User: The target is the E3 ubiquitin-protein ligase listerin from Aphidini.

Target sequence: MVFVQVNLYENRGILIVSYMIEETAVDITIQMANNHPLGLIKVSSDKSMINMSQWKGWLKQLALFFSHQNGSIIDGIYLWKLNITKKFDGVEECYICYSILHNSNYQLPKSACRTCHKKFHSSCLYKWFVTSNKSTCPICRNLF

Starting binder: SSEEELIKELEEIAKEAKSAKNKKEIKKAIEKFNKVVRKIRKQGASKRLIKTLMQTQHILIIRYLNQ

Here is the predicted structure of the unmutated complex.
Amino acid sequence: MVFVQVNLYENRGILIVSYMIEETAVDITIQMANNHPLGLIKVSSDKSMINMSQWKGWLKQLALFFSHQNGSIIDGIYLWKLNITKKFDGVEECYICYSILHNSNYQLPKSACRTCHKKFHSSCLYKWFVTSNKSTCPICRNLF
Amino acid sequence: SSEEELIKELEEIAKEAKSAKNKKEIKKAIEKFNKVVRKIRKQGASKRLIKTLMQTQHILIIRYLNQ
């Protein structure tokens, strides 16, 4: 379930839009010009999220929506919500940390056990393999 | 439309957003707001009109997210 929070700063030039995925927030920053809606709208996100190719693509699409399609900020916030909601539809939590987004690298749980099919963050699995000195699934104990 | 007409239209949109009972009514107010934005993009705006537009936009965002 994706919830949206918006923080408008007093000078009205900056909106921080937080998309809450369980307990993890994914933020985008919308920078308006002083003469909005006449000036440019700039969109950005946290640097750690920029390293994800999907997020970079969505940021570019949102920027084009504002600049070339004359999209409103309100519609842009809603379209971003739809994209995030669709991306996380049916995504299971990591079976090690019980989070959808990893709290430090924002990755999804993509590494699946070939026996029980439970999914894990690759970083969580790496820590499990190192600490257990084994290559077995944390859940079913079979070889991963 | 004159700037005074656009300012009155924006104030009316803000009133509609504040009194809206459901998301459908908020969406109608957003549609009216988007038409005003398109007019401003074609004709330009003074700081007074831009200030009113920013205030109305803020109300619409809050109301839309609360529905």
């Amino acid at each position: 379930m994706v919830f949206v929070q918006v923080n408008l700063y007093e000078n009205r030039g900056i909106l921080i839009v937080s998309y809450m995925i369980e307990e993890t927030a994914v933020d985008i920053t919308i920078q308006m010009a002083n003469n909005h809606p006449l000036g440019l709208i700039k969109v950005s996100s946290d640097k750690s999220m920029i390293n994800m190719s999907q997020w970079k693509g969505w940021l570019k699409q949102l920027a084009l929506f504002f600049s070339h399609q004359n999209g409103s900020i309100i519609d842009g916030i809603y379209l971003w919500k739809l994209n995030i909601t669709k991306k996380f539809d049916g995504v299971e939590e990591c079976y090690i940390c019980y989070s959808i987004l990893h709290n430090s690298n924002y990755q999804l749980p993509k590494s699946a056990c070939r026996t029980c099919h439970k999914k894990f963050h690759s970083s969580c699995l790496y820590k499990w393999f190192v600490t257990s000195n084994k290559s077995t699934c944390p859940i079913c104990r079979n070889l991963f | 439309s004159s700037e005074e007409e656009l300012i009155k239209e924006l104030e009316e949109i803000a009133k509609e957003a504040k009194s809206a009972k459901n998301k459908k009514e908020i969406k109608k107010a957003i549609e009216k707001f988007n038409k005003v934005v398109r007019k401003i993009r074609k004709q330009g705006a003074s700081k007074r009109l831009i200030k009113t537009l920013m205030q109305t936009q803020h109300i619409l965002i809050i109301r839309y997210l609360n529905q």

All structures and binding effects here are computed predictions, not measurements.

What does I40W+A45V do to the binder?

Advisor: It is predicted to be harmless, but no improvement. In helix 2, W40 rests on target P37 as isoleucine did, and V45 in the loop reaches target L38. The starting binder remains the current lead.

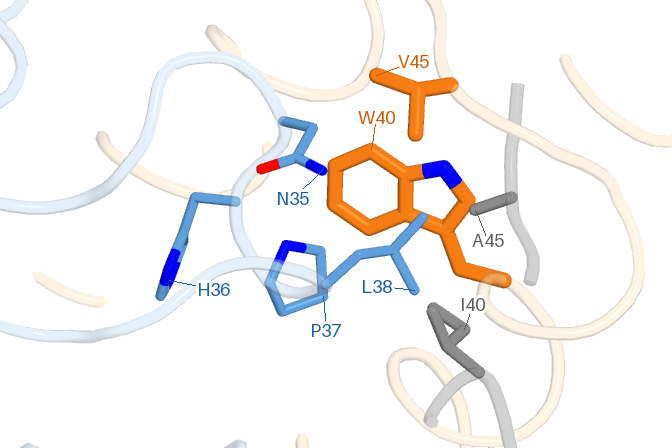
I40W+A45V near target N35 through L38, with old side chains gray, new ones orange and target residues blue. Throughout, dashed lines are the polar contacts of just the one model drawn; the discussion ignores those that don't recur across predictions.

User: And F33M+K51R?

Advisor: The predicted effect is strongly positive, making this the current lead. In helix 3, R51 gains contact with target E10, plausibly helped by their opposite charges, while M33 in helix 2 only grazes target I74, where phenylalanine packed. Neither edit can be credited alone.

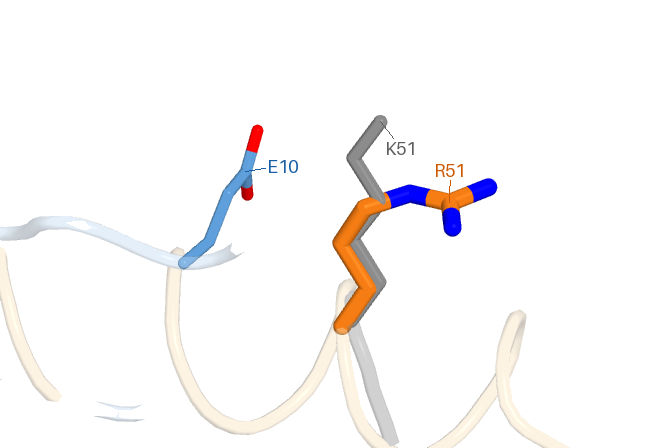
K51R near target E10, with the old binder laid onto the new pose.

User: What about Q57S?

Advisor: This mutant is far less likely to bind, by the model. Q57 in helix 3 hydrogen-bonds to target H36, and with serine no reliable placement emerges. Serine may be too short to fill this site.

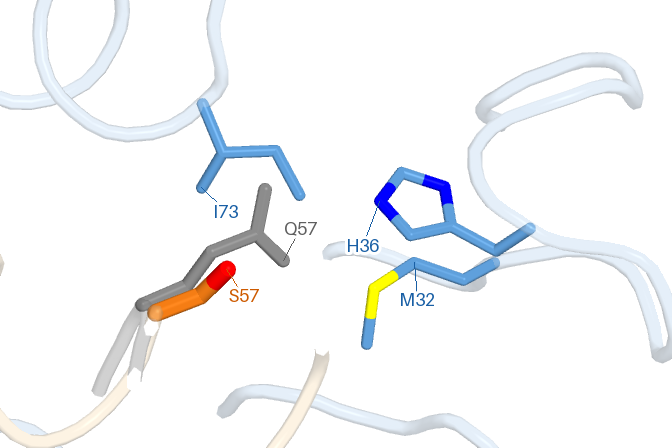
Q57S near target M32, H36 and I73.

User: How does L53E+Q57M fare?

Advisor: It is predicted to be very harmful. M57 trades the hydrogen bond for packing on target L15, I73 and I74. E53 gives up leucine's packing on target H36 and P37, and its charge may suit that patch poorly.

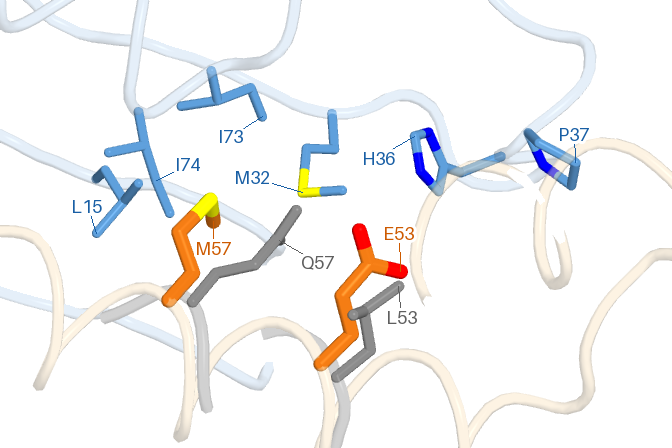
L53E+Q57M near target L15, M32, H36, P37, I73 and I74.

User: R51G+Q55D+Y64F?

Advisor: Together they are predicted to destabilize the complex greatly. Positions 51 and 55 both lose target E10, which aspartate may repel. Further along helix 3, F64 keeps target Y78 but loses I74.

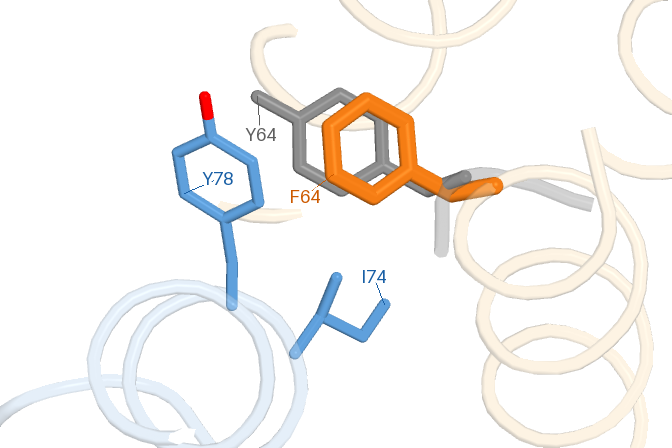
Y64F near target I74 and Y78.

User: What happens with M54I+Q55K?

Advisor: The predicted effect is neutral, so the current lead stays. K55 and the binder's R51 form salt bridges with target E10, while I54 keeps target L8 and M32 and swaps E10 for H36. The new charge pairs bring no net gain.

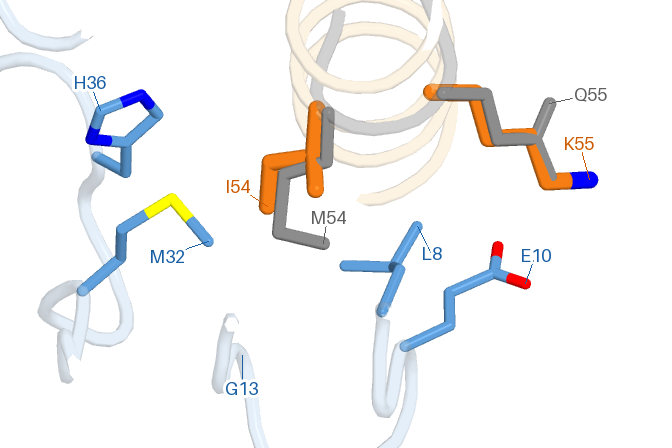
M54I+Q55K near target L8, E10, G13, M32 and H36.

User: And I50K+L53K+Y64L?

Advisor: The predicted effect is negative. Both lysines lose their predecessors' hold on the target's N35 to P37 loop, which may be a poor home for long, charged side chains. L64 keeps target Y78 but loses I74.

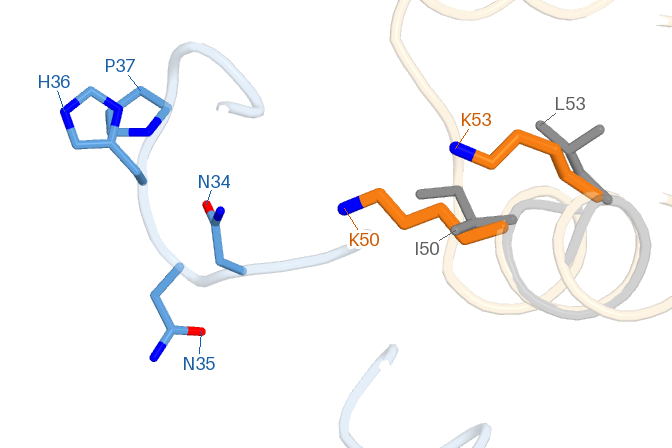
I50K+L53K near target N34 through P37.

User: What about R41Q+L53I+I61V?

Advisor: By the model, binding is far less likely, and the pose is uncertain. In the current lead, R41 hydrogen-bonds to the backbone of target P37, L53 packs on that loop, and I61 sits against target V6, I74 and I77. Valine may underfill that hydrophobic site, though the edits cannot be separated.

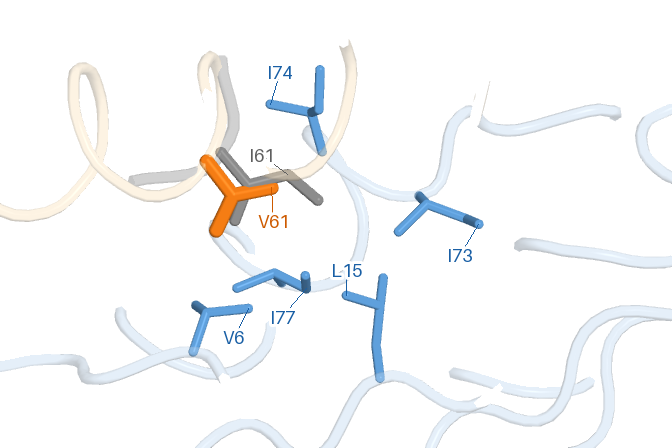
I61V near target V6, L15, I73, I74 and I77.

User: How about I61W+N66M?

Advisor: This pair is predicted to be very harmful, leaving no dependable pose. N66 only brushed target V4, so crowding by tryptophan in the site I61 filled is a plausible cause.

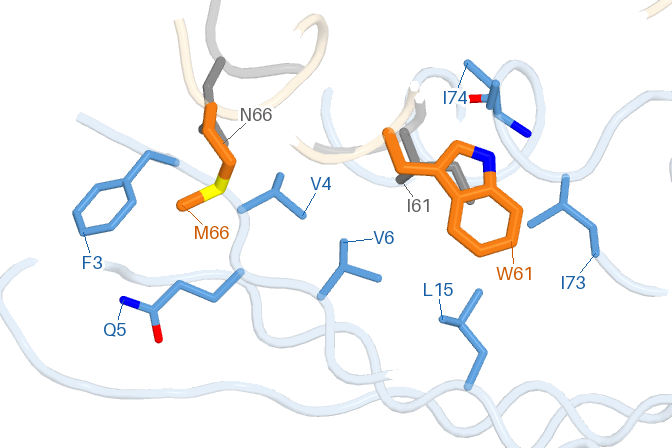
I61W+N66M near target F3 through V6, L15, I73 and I74.

User: And I61E alone?

Advisor: It is predicted to destabilize the complex severely. Glutamate still touches target V6 and I74 but loses I77, and the binder's Q57 and H58 lose hydrogen bonds. Placing a charge among nonpolar side chains is probably costly.

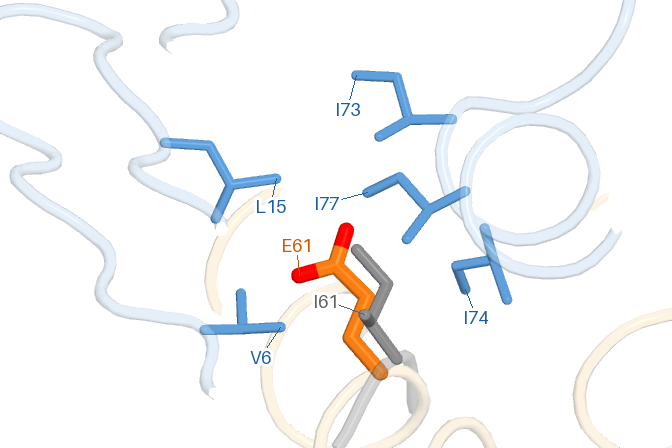
I61E near target V6, L15, I73, I74 and I77.

User: What does R41E+L60K do?

Advisor: The predicted effect is strongly negative, with no trustworthy pose. Glutamate cannot donate arginine's hydrogen bond to the backbone of target P37, and lysine puts a charge where L60 covered target I74. Either could matter.

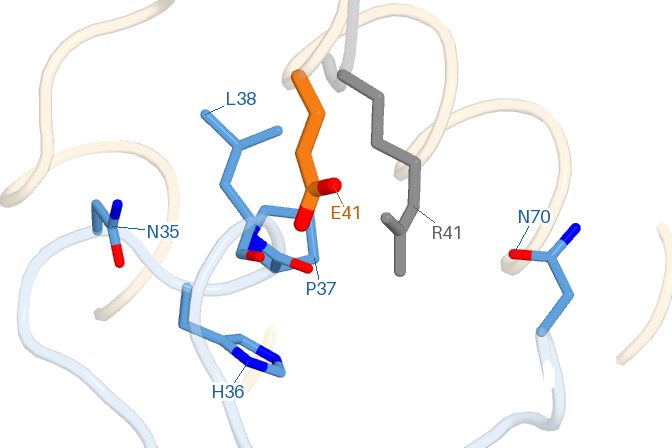
R41E near target N35 through L38 and N70, with the mutant laid onto the earlier design's pose.

User: What about I50S?

Advisor: It is predicted to be helpful and becomes the current lead. Isoleucine packed on target N35 and H36, whereas serine hydrogen-bonds to the backbone of N34 and H36. A small hydroxyl seems to suit this loop's available backbone groups.

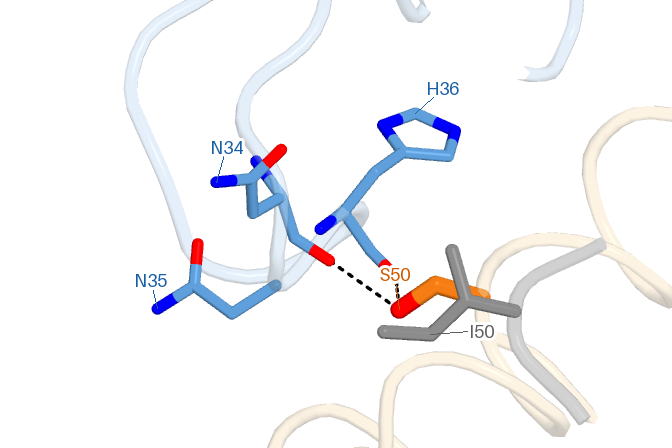
I50S near target N34, N35 and H36.

User: Y64V+L65W?

Advisor: This mutant is less likely to bind, by the model. W65 adds contact with target V4, Y19 and W80 but loses Y78, while V64 only skims target I74 and Y78, where tyrosine packed. The wider reach apparently fails to compensate.

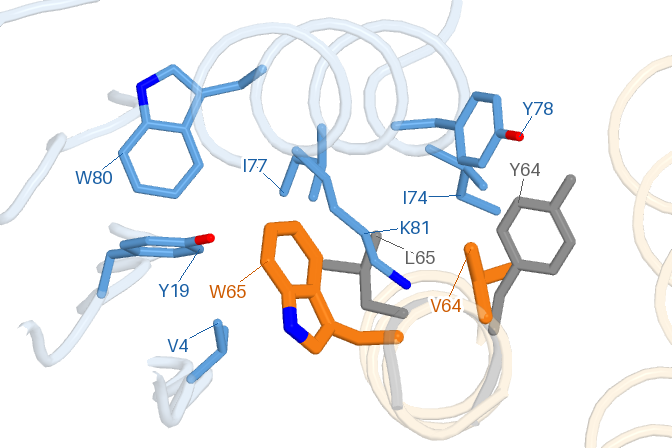
Y64V+L65W near target V4, Y19, I74, I77, Y78, W80 and K81.

User: And M33I+V37L+I61R?

Advisor: They are predicted to be very harmful, and the pose becomes unreliable. M33 and V37 packed on target I74 and P37, and their replacements stay nonpolar. The likelier culprit is arginine, bringing bulk and charge to I61's hydrophobic site.

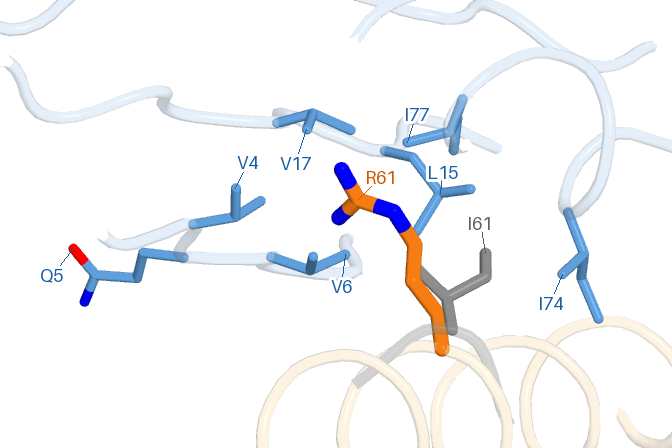
I61R near target V4 through V6, L15, V17, I74 and I77, with the mutant laid onto the earlier design's pose.

User: How does R41Q+L53S+I62T fare?

Advisor: It is predicted to be harmless, and the current lead stays. Q41 hydrogen-bonds to the backbone of target P37, replacing arginine's bond to target N70. S53 loosens from target H36 and P37, and T62 from V6, suggesting that neither leucine nor isoleucine is essential there.

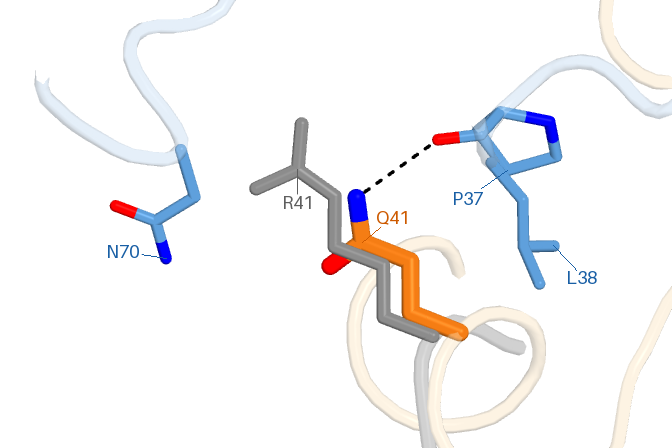
R41Q near target P37, L38 and N70.

User: What about V37Y+Y64D?

Advisor: The model makes binding far less likely. Y37 extends from target P37 to H36 and S72, but D64 loses target I74 and Y78 entirely. A short, charged side chain is probably a poor substitute for that aromatic ring.

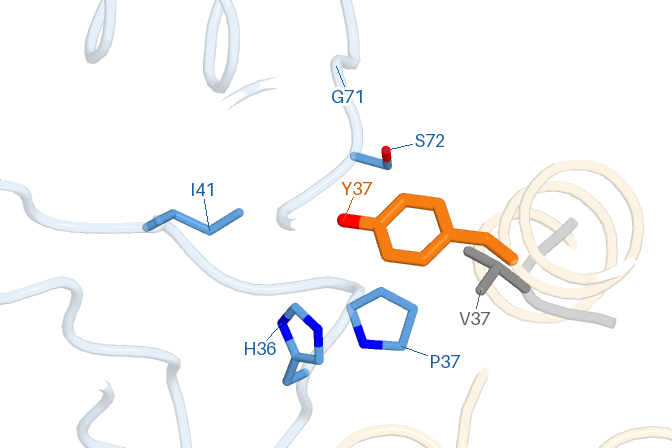
V37Y near target H36, P37, I41, G71 and S72.

User: And I30M+S50V?

Advisor: The predicted effect is strongly negative. M30 keeps contact with target I74, and V50 touches target H36 but cannot make serine's side-chain hydrogen bonds. That loss may contribute, though the contacts do not explain so large a drop.

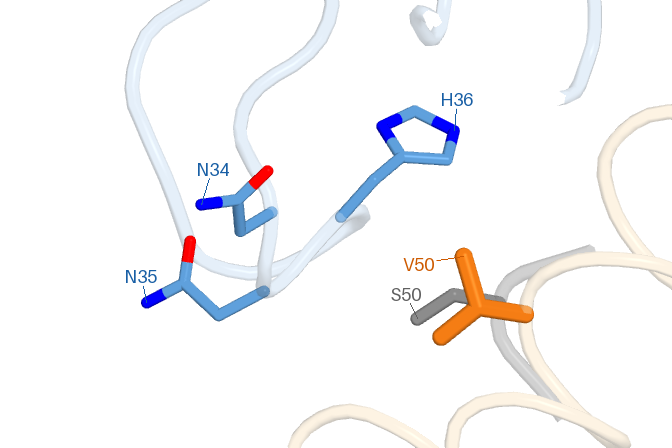
S50V near target N34, N35 and H36.

User: What does M33F+R41K+H58A do?

Advisor: It is predicted to stabilize the complex and becomes the current lead. The restored F33 packs on target I74, and K41 trades a hydrogen bond to target N70 for packing on P37 and L38. A58 keeps target L8 but loses V6, including a backbone hydrogen bond. Less bulk might let helix 3 settle, but no edit is isolated.

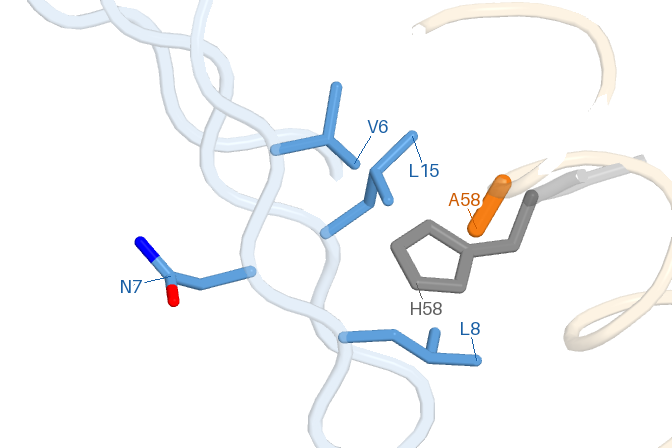
H58A near target V6, N7, L8 and L15.

User: Which design is best overall?

Advisor: That mutant, which carries R41K+I50S+K51R+H58A relative to the start. It has a confidently modelled interface and is predicted to be far more likely to bind.

Final binder: SSEEELIKELEEIAKEAKSAKNKKEIKKAIEKFNKVVRKIKKQGASKRLSRTLMQTQAILIIRYLNQ

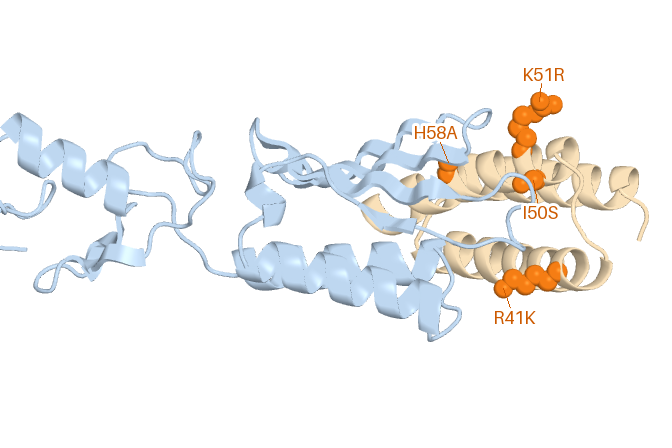
The final complex, with the target pale blue, the binder pale orange and side chains that differ from the start as orange spheres.

User: What does this target want from a binder?

Advisor: The predictions favor a hydrophobic core with polar contacts at its edges. Binder I61 fits against target V6, I74 and I77, and every mutant replacing it fares far worse. Binder I30, F33 and L60 cover target I74, M54 lies against target L8 and M32, and Y64 and L65 meet target Y78.

At the target's N34 to L38 loop, the model favors serine at binder position 50 for backbone hydrogen bonds, with V37, I40 and K41 resting on target P37. Near target E10, it favors binder R51 and glutamine or lysine at 55. Glutamine is best kept at 57, although it ends up packing on target I73 and I74 without its bond to H36. Alanine suffices at 58.

The predictions argue against charge at 61 and serine at 57. Less certainly, since the edits come in groups, they disfavor resizing 61, replacing Y64, charges at 50, 53 or 60, and acids at 41 or 55.